A protein surface that mixes charged and hydrophobic groups sets an antibody a difficult chemical problem. Carboxylates give up their water reluctantly unless a partner replaces it, while nearby rings and methyl groups are best covered by something close-fitting and nonpolar. The site considered here, on a DUF5818 domain-containing protein from Polymorphobacter, had both characters, spread over strands, loops and a short helix.

Target sequence: MPCSTHHSLKGRLVATRHGFALDTDSGGRWRLDITDPHAATWLVSKQVVVTGPRAGVDLLEVDMITLPD

Starting antibody Fv: VH: QVQLVQSGAEVKKPGASVKVSCKASGYTLPFPTQHWVRQAPGQGLEWMGRINLQAGDTKYAPRLQDRVTMTRDTSTSTVYMELSSLRSEDTAVYYCASSYRRQDYWGQGTTVTVSS VL: DVVMTQSPLSLPVTLGQPASISCKSSQSLVHSNGATYLNWFQQRPGQSPRRLIYQVSNRSPGVPDRFSGSGSGTDFTLKISRVEAEDVGVYYCLQINANPTLFGQGTRLEIK

The two are predicted to dock like this:
Amino acid sequence: MPCSTHHSLKGRLVATRHGFALDTDSGGRWRLDITDPHAATWLVSKQVVVTGPRAGVDLLEVDMITLPD
Amino acid sequence: QVQLVQSGAEVKKPGASVKVSCKASGYTLPFPTQHWVRQAPGQGLEWMGRINLQAGDTKYAPRLQDRVTMTRDTSTSTVYMELSSLRSEDTAVYYCASSYRRQDYWGQGTTVTVSS
Amino acid sequence: DVVMTQSPLSLPVTLGQPASISCKSSQSLVHSNGATYLNWFQQRPGQSPRRLIYQVSNRSPGVPDRFSGSGSGTDFTLKISRVEAEDVGVYYCLQINANPTLFGQGTRLEIK
């Protein structure tokens, strides 16, 4: 059985004083658990799609972070 | 289950090149960033460089930047590290590594032996 | 380049006793986003490395709670509260904040 269930959120990638976060189009903010900053730094301030499982209240483990089509 | 699987051991002569592959399995691409790390016998870990799988940009260790090239093939979920102008000092185990969620993943290592 | 200096380079420890490993960087490792990207790795004999700690103090999944990390800025510490036989190996700090990414020299932990 492949692991197919995960959140997919669109929003603006931001750098906070505590790491990366996603300001979603729906108005919420998700903290992003990104362990290698080079995967995300080039995307700061851009609209992105972030996928991954929820790991806590407003915390997302990141499988993938990409530009939207 | 996420795995990084590397190509097999290589024996090379000085002055040759080697190209090591690292293929991801267990999830759909792209990987965020892949690193290459080598370890000479009895020595510590040496970071060689990284490639961003989405952007395609690379950053190499200054000591190696004239001889190393990292590339990606997103259609096969594979990255490559090529090291040219090999010397005996390049004899090492070569690892690919990545972070994915809160877990790190390391390839099994590829032994490259450079001997005259 | 950011220089990463570990001490001690060799650490003989009595089984069941604590161990402490220092890692110092020549520059602050605080990223522009405010996080500190300092990791600790373990390499057991004959194995690939594995990450123990990311971002100074967070244990990776499956890492026992006897491992802890601390520090800030330029000074960092890995502690093992009670060393076990399976802890034998070499421990590396790694900064992934600056370019190039650099490991410390390693600390060999042995049971004496």

Residues are numbered sequentially along each chain, without an antibody numbering scheme. All structures and binding effects described here were computed, and only experiments could confirm them.

In the starting model, heavy-chain CDR-H3 faced the target's acidic D33, E61 and D63. Both antibody chains gathered around the target's T35 to A39, where a loop entered the helix, and CDR-L1 lay along its A15 to G19. Each round edited the best design so far and was compared with it.

The first round, light-chain N33D, made the antibody far less likely to bind, by the model. The asparagine, in CDR-L1, had rested against the target's A15 and G19 and made backbone-to-backbone hydrogen bonds with H18 and G19. With aspartate, the complex could not be modelled reliably. The new negative charge may have been unwelcome, since the side chain's shape hardly changed and its backbone could still form such bonds.

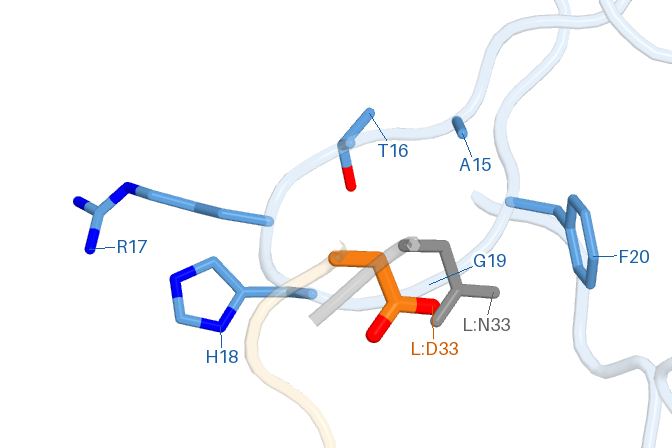
Light-chain N33D, laid onto the earlier pose beside target A15 to F20, with the old side chain gray, the new one orange and the target's residues blue. Only one of the repeated predictions is pictured each time, with dashes for its possible hydrogen bonds; the description keeps to bonds found in a majority of the models.

In round two, heavy-chain R101N + light-chain N33S gave a poorer predicted binder. Heavy-chain R101 had formed a salt bridge with the target's D63 and lain against P53 and E61. Asparagine offered neither its charge nor its reach, while serine shortened the CDR-L1 side chain. No dependable pose emerged, and either edit could have been responsible.

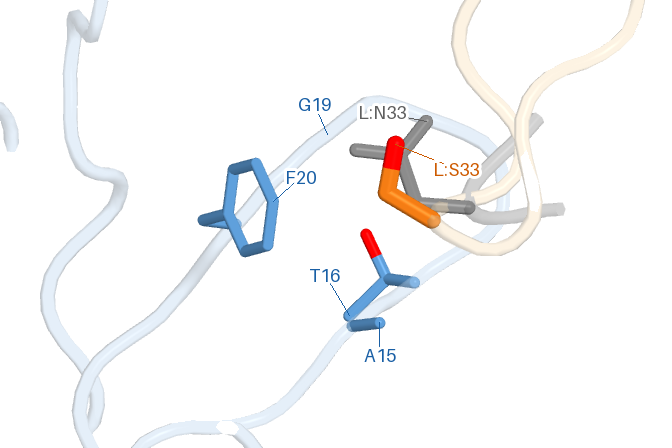
Light-chain N33S near target A15, T16, G19 and F20.

Heavy-chain R101Y + light-chain I96L, in round three, was also less likely to bind, by the model. Tyrosine kept bulk in CDR-H3 but could not form the salt bridge. Light-chain I96, in CDR-L3, had pressed on the target's P37 and hydrogen-bonded through its backbone to H38, and leucine moved the branch point of that side chain. The placement was too uncertain to separate the effects of charge and shape.

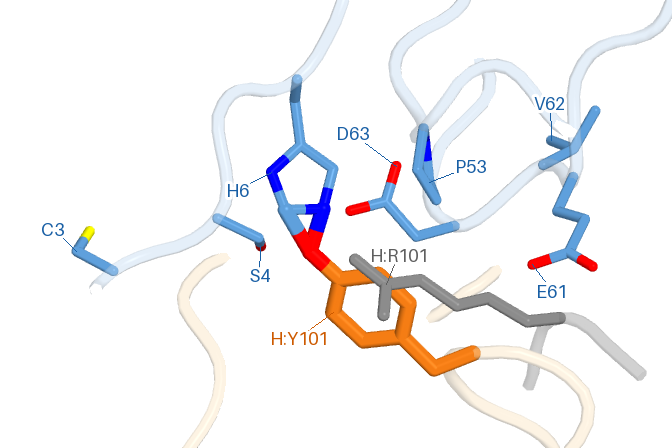
Heavy-chain R101Y near target P53, E61, V62 and D63.

Round four tried light-chain I96Y alone and produced a poorer predicted binder. Aromatic rings often stack well on proline, but here the model found no convincing arrangement. The space beside the target's P37 may have suited a compact aliphatic group better than a long, rigid phenol.

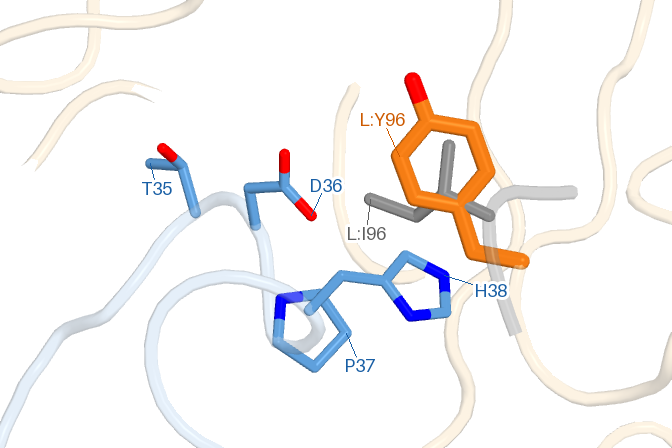
Light-chain I96Y beside target T35, D36, P37 and H38.

With heavy-chain R101Q + R102K in round five, the antibody became much less likely to bind, by the model. R102 had bridged to the target's D33 and E61, complementing the bridge from R101 to D63. Glutamine removed a charge, and lysine replaced a broad guanidinium group with a smaller amine. The pose was unresolved, but a weaker match to the acidic patch was a plausible cause.

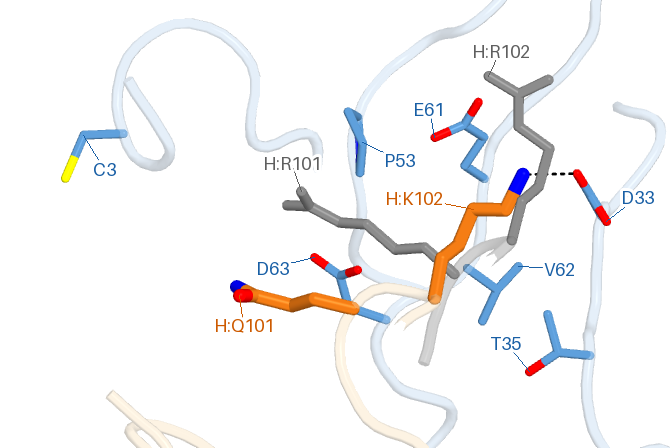
Heavy-chain R101Q + R102K near target D33, E61 and D63.

Round six, heavy-chain R50S, left the antibody about as likely to bind, by the model. This CDR-H2 arginine had hydrogen-bonded to the target's H38 and packed against it, whereas serine only grazed H38 and W42. Heavy-chain H35 came into contact with target H38, perhaps compensating. Elsewhere, heavy-chain Q54 switched its hydrogen bond from the backbone of target I65 to that of L67, and heavy-chain Y100 let go of D63. The edit was not kept.

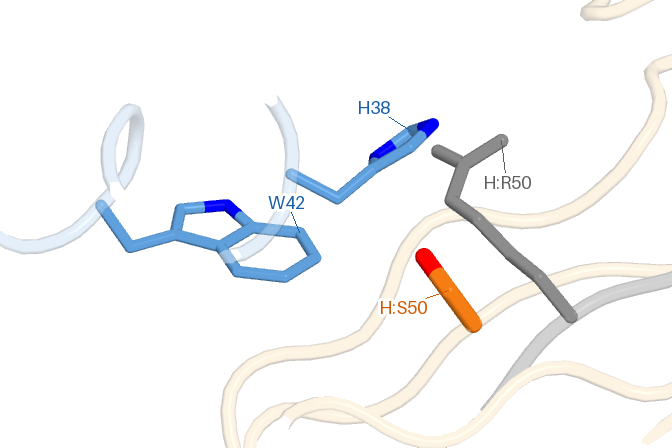
Heavy-chain R50S beside target H38 and W42.

Heavy-chain Q54K + R102A made a far poorer predicted binder in round seven. Q54 had bonded to the backbone of the target's I65 and touched T66, while alanine at position 102 could supply none of the arginine's salt bridges. Losing those was a likely cost, although without a trustworthy pose the lysine's share remained unknown. The starting antibody was still the best design so far.

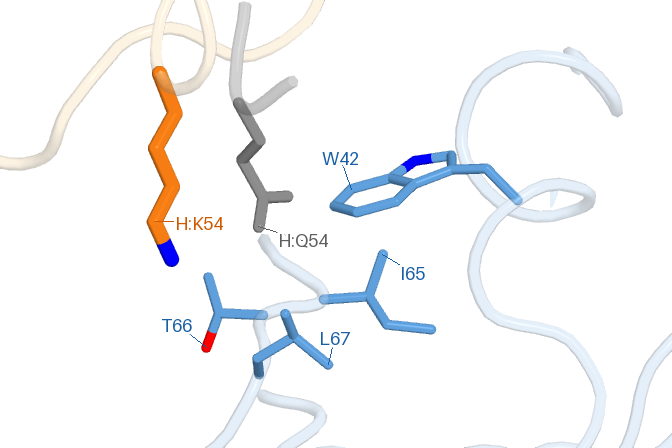
Heavy-chain Q54K, laid onto the earlier pose near target W42, I65, T66 and L67.

In round eight, heavy-chain A55N + light-chain N97T yielded a better predicted binder, and both edits were carried forward. The CDR-H2 asparagine lay against the target's W42, as alanine had, and its flat amide may have covered the indole more fully. In CDR-L3, threonine merely brushed target H38, like the asparagine before it. Such similar contacts did not reveal which edit had helped.

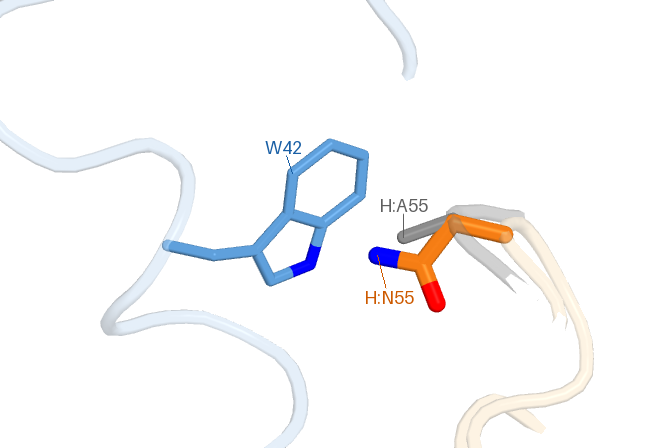
Heavy-chain A55N beside target W42.

Round nine's heavy-chain R50V + R102K was less likely to bind, by the model. Valine still touched the target's H38 but could not hydrogen-bond to it. Lysine kept the salt bridge to target D33 and touched T35, yet lost E61. Heavy-chain T33 gained contacts, while heavy-chain Q54 and light-chain I96 lost hydrogen bonds. Since serine had been tolerated at position 50, the lysine's narrower coverage was the stronger suspect, though neither edit was isolated.

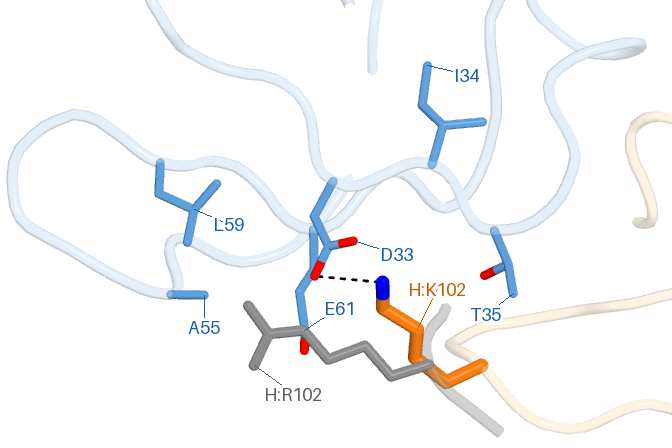
Heavy-chain R102K near target D33, T35 and E61.

Light-chain N33K, in round ten, made the antibody more likely to bind, by the model, and was kept. The lysine itself only skimmed the target's A15, T16 and R17, giving up the asparagine's packing and its backbone bonds to H18 and G19. Instead, light-chain A35 formed a backbone-to-backbone hydrogen bond with target T16, and light-chain framework R51 bonded to target T35. Some other contacts lapsed, including the bond from light-chain Q55 to target I34. The benefit seemed indirect, arising perhaps from a reseated CDR-L1 or from added positive charge, which would also fit the result with aspartate.

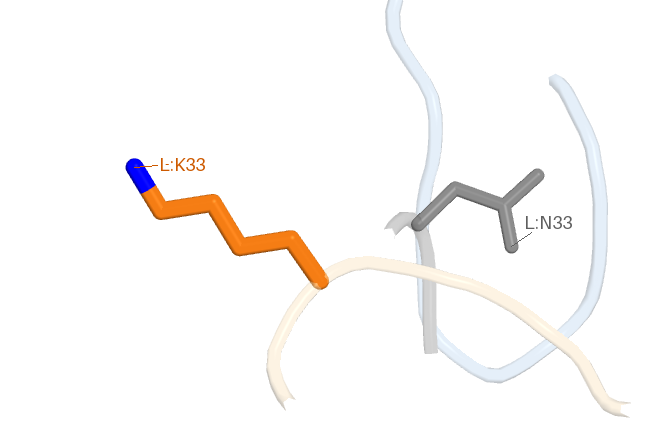
Light-chain N33K, with the old binder laid onto the new pose and no target residue close enough to be drawn.

Round eleven combined heavy-chain R50H + light-chain I96V and gave a poorer predicted binder. Histidine lay against the target's H38 and W42, and valine against P37 and H38, but the hydrogen bonds from both positions to H38 disappeared. The antibody also shifted, and heavy-chain Q54 and N55 came away from W42. The new contacts apparently did not make up for those losses.

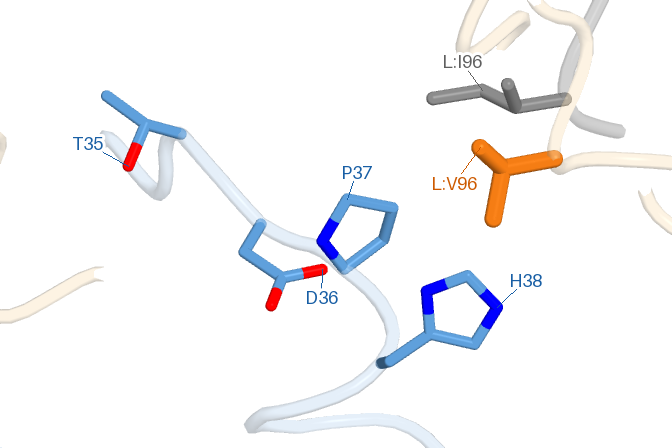
Light-chain I96V beside target T35, D36, P37 and H38.

A better predicted binder came from heavy-chain T33V in round twelve, and it became the best design so far. The CDR-H1 threonine had made only glancing contact with the target's D36, H38 and A39, whereas valine packed against them. Heavy-chain R101 also gained a backbone hydrogen bond to target T35, and R102 settled against E61. Valine has nearly the shape of threonine, with a methyl replacing the hydroxyl, so this spot at the start of the helix probably preferred a nonpolar surface.

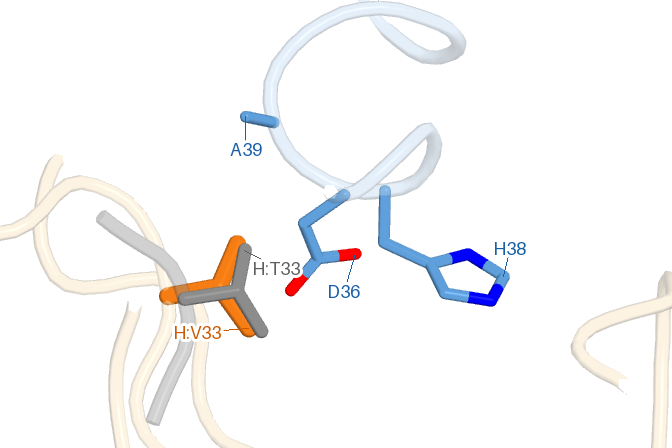
Heavy-chain T33V beside target D36, H38 and A39.

After light-chain A35K in round thirteen, the antibody was far less likely to bind, by the model. Alanine had touched the target's H18 while bonding backbone to backbone with T16. Lysine lay against H18 and G19, but that bond was gone. Light-chain Q55 regained its bond to target I34, while both CDR-H3 arginines lost contacts. A small side chain was probably needed to let the backbones approach each other.

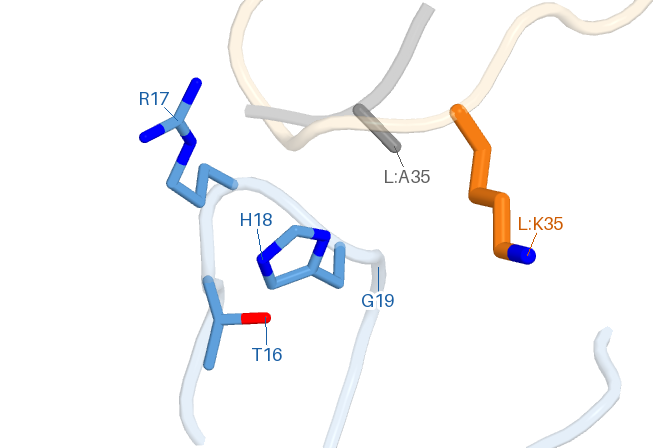
Light-chain A35K beside target T16, R17, H18 and G19.

Round fourteen, heavy-chain S99D + light-chain N99D, gave a comparable predicted binder and was not adopted. The heavy-chain aspartate preserved serine's hydrogen bond to the target's T35 but brought a like charge close to D36. The light-chain aspartate just reached target H38, where asparagine had made no lasting contact. The edits may each have mattered little, or may have cancelled out.

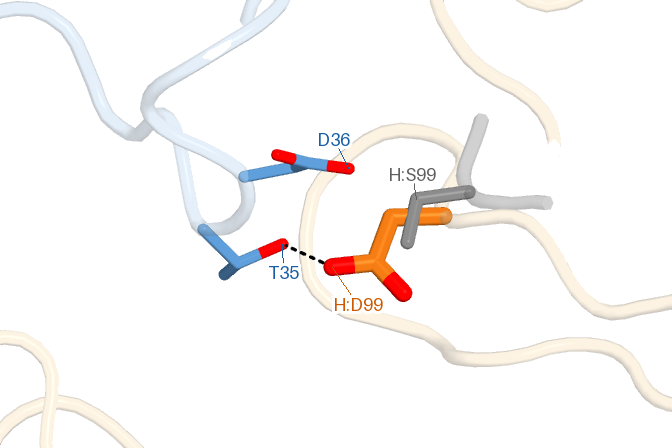
Heavy-chain S99D beside target T35 and D36.

In round fifteen, heavy-chain S99D + light-chain G34I was more likely to bind, by the model, and both edits were retained. The aspartate again bonded to the target's T35 while sitting near D36. The CDR-L1 isoleucine only skirted target T16, R17 and T41, adding little to glycine's contacts. However, light-chain Y37 gained a hydrogen bond to the backbone of target I34, light-chain Y54 packed against that residue, and heavy-chain R102 reached V62, even as heavy-chain Y100 and R101 shed contacts. Replacing a flexible glycine may have steadied the loop, but neither edit was tested alone.

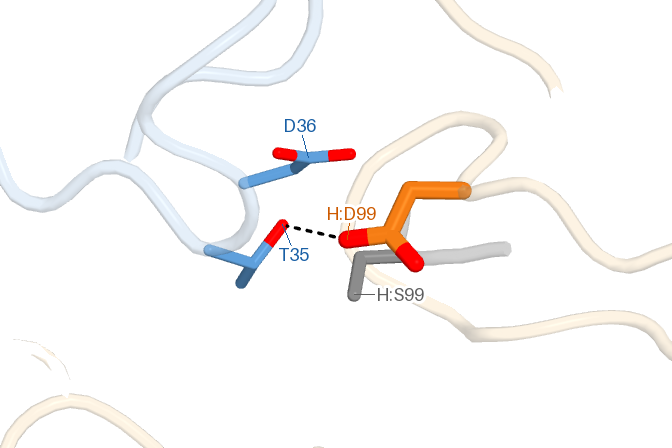
Heavy-chain S99D near target T35 and D36.

Heavy-chain F31Y + P32S, in round sixteen, left the antibody about equally likely to bind, by the model, and was set aside. Tyrosine reached the target's M64 and T66, where phenylalanine had found no regular partner. Serine, however, lost proline's contact with target A39, and heavy-chain P30 left M64. CDR-H1 appeared to have traded one patch of packing for another.

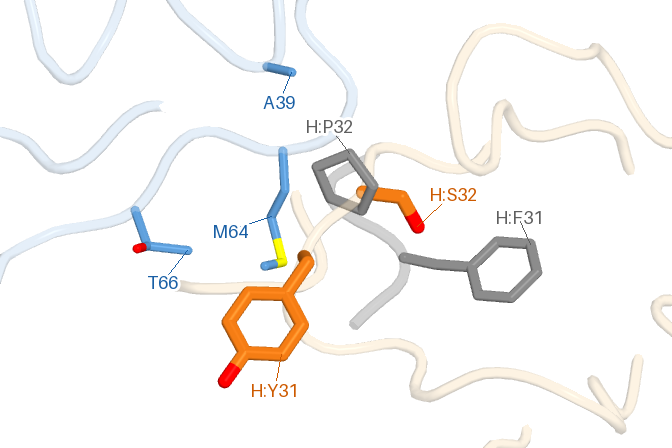
Heavy-chain F31Y + P32S near target A39, M64 and T66.

Round seventeen, heavy-chain V33T, produced a poorer predicted binder. Valine had covered the target's H38 and A39, while the restored threonine touched only H38. This reversal, made in a different background, supported the inference from round twelve that a methyl suited the position better than a hydroxyl.

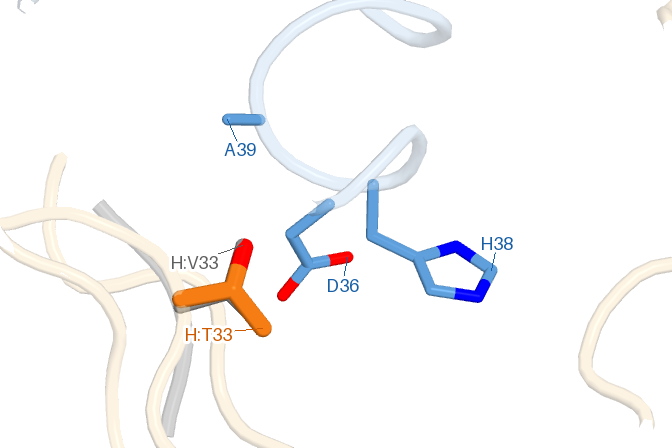
Heavy-chain V33T beside target D36, H38 and A39.

In round eighteen, heavy-chain R102P + light-chain Y37F made the antibody much less likely to bind, by the model. Proline made no sustained contact, forfeiting the arginine's salt bridge to the target's D33 and its packing on T35, E61 and V62. Phenylalanine still lay against target F20 and P37 but lacked the hydroxyl to bond with the backbone of I34. The pose moved, and heavy-chain P30 and N55 lost M64 and W42, respectively. Both edits removed polar interactions, and proline may also have distorted CDR-H3, so the loss could not be assigned to either.

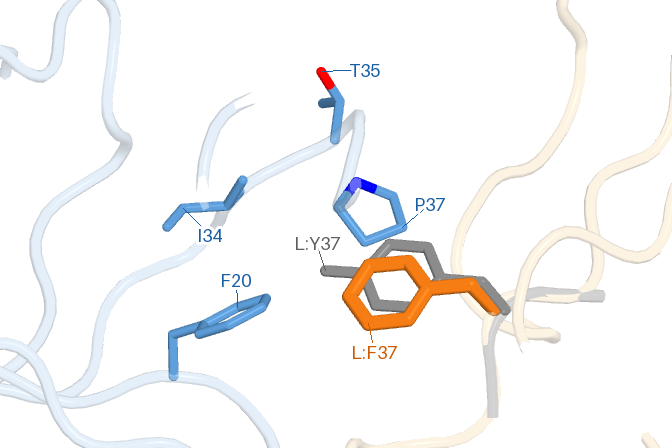
Light-chain Y37F near target F20, I34, T35 and P37.

The best design overall was the one from round fifteen, a far better predicted binder than the starting antibody, with a confidently modelled interface. It carried heavy-chain T33V + A55N + S99D and light-chain N33K + G34I + N97T.

Final antibody Fv: VH: QVQLVQSGAEVKKPGASVKVSCKASGYTLPFPVQHWVRQAPGQGLEWMGRINLQNGDTKYAPRLQDRVTMTRDTSTSTVYMELSSLRSEDTAVYYCASDYRRQDYWGQGTTVTVSS VL: DVVMTQSPLSLPVTLGQPASISCKSSQSLVHSKIATYLNWFQQRPGQSPRRLIYQVSNRSPGVPDRFSGSGSGTDFTLKISRVEAEDVGVYYCLQITANPTLFGQGTRLEIK

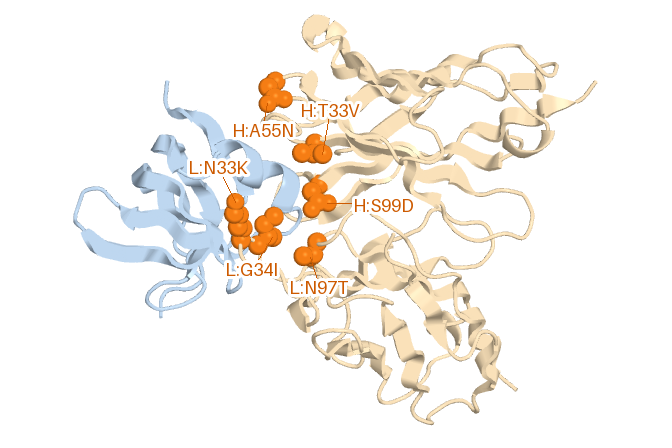
The whole final complex, with the target pale blue, the binder pale orange and the side chains that differ from the start shown as orange spheres.

The predictions favored arginines at heavy-chain 101 and 102, facing the target's D63 and D33. Every variant that replaced either fared worse, although each carried a second edit. Around the target's P37 to A39, they favored compact hydrophobic side chains, most clearly valine at heavy-chain 33, along with isoleucine at light-chain 96. Hydrogen bonds from heavy-chain H35 to target D36, heavy-chain D99 to T35 and light-chain Y37 to the I34 backbone complemented this packing, while heavy-chain Q54 and N55 covered W42. Heavy-chain R50 bonded to H38, but serine served about as well.

In CDR-L1, the predictions favored lysine at position 33 and a small residue at 35, where the backbone met the target's T16. Light-chain I34 and T97 and heavy-chain N55 and D99 were supported only as parts of paired edits. The substitutions to avoid, by the model, were aspartate at light-chain 33, lysine at light-chain 35, tyrosine at light-chain 96, threonine at heavy-chain 33, and probably any that deprived the acidic patch of its arginines.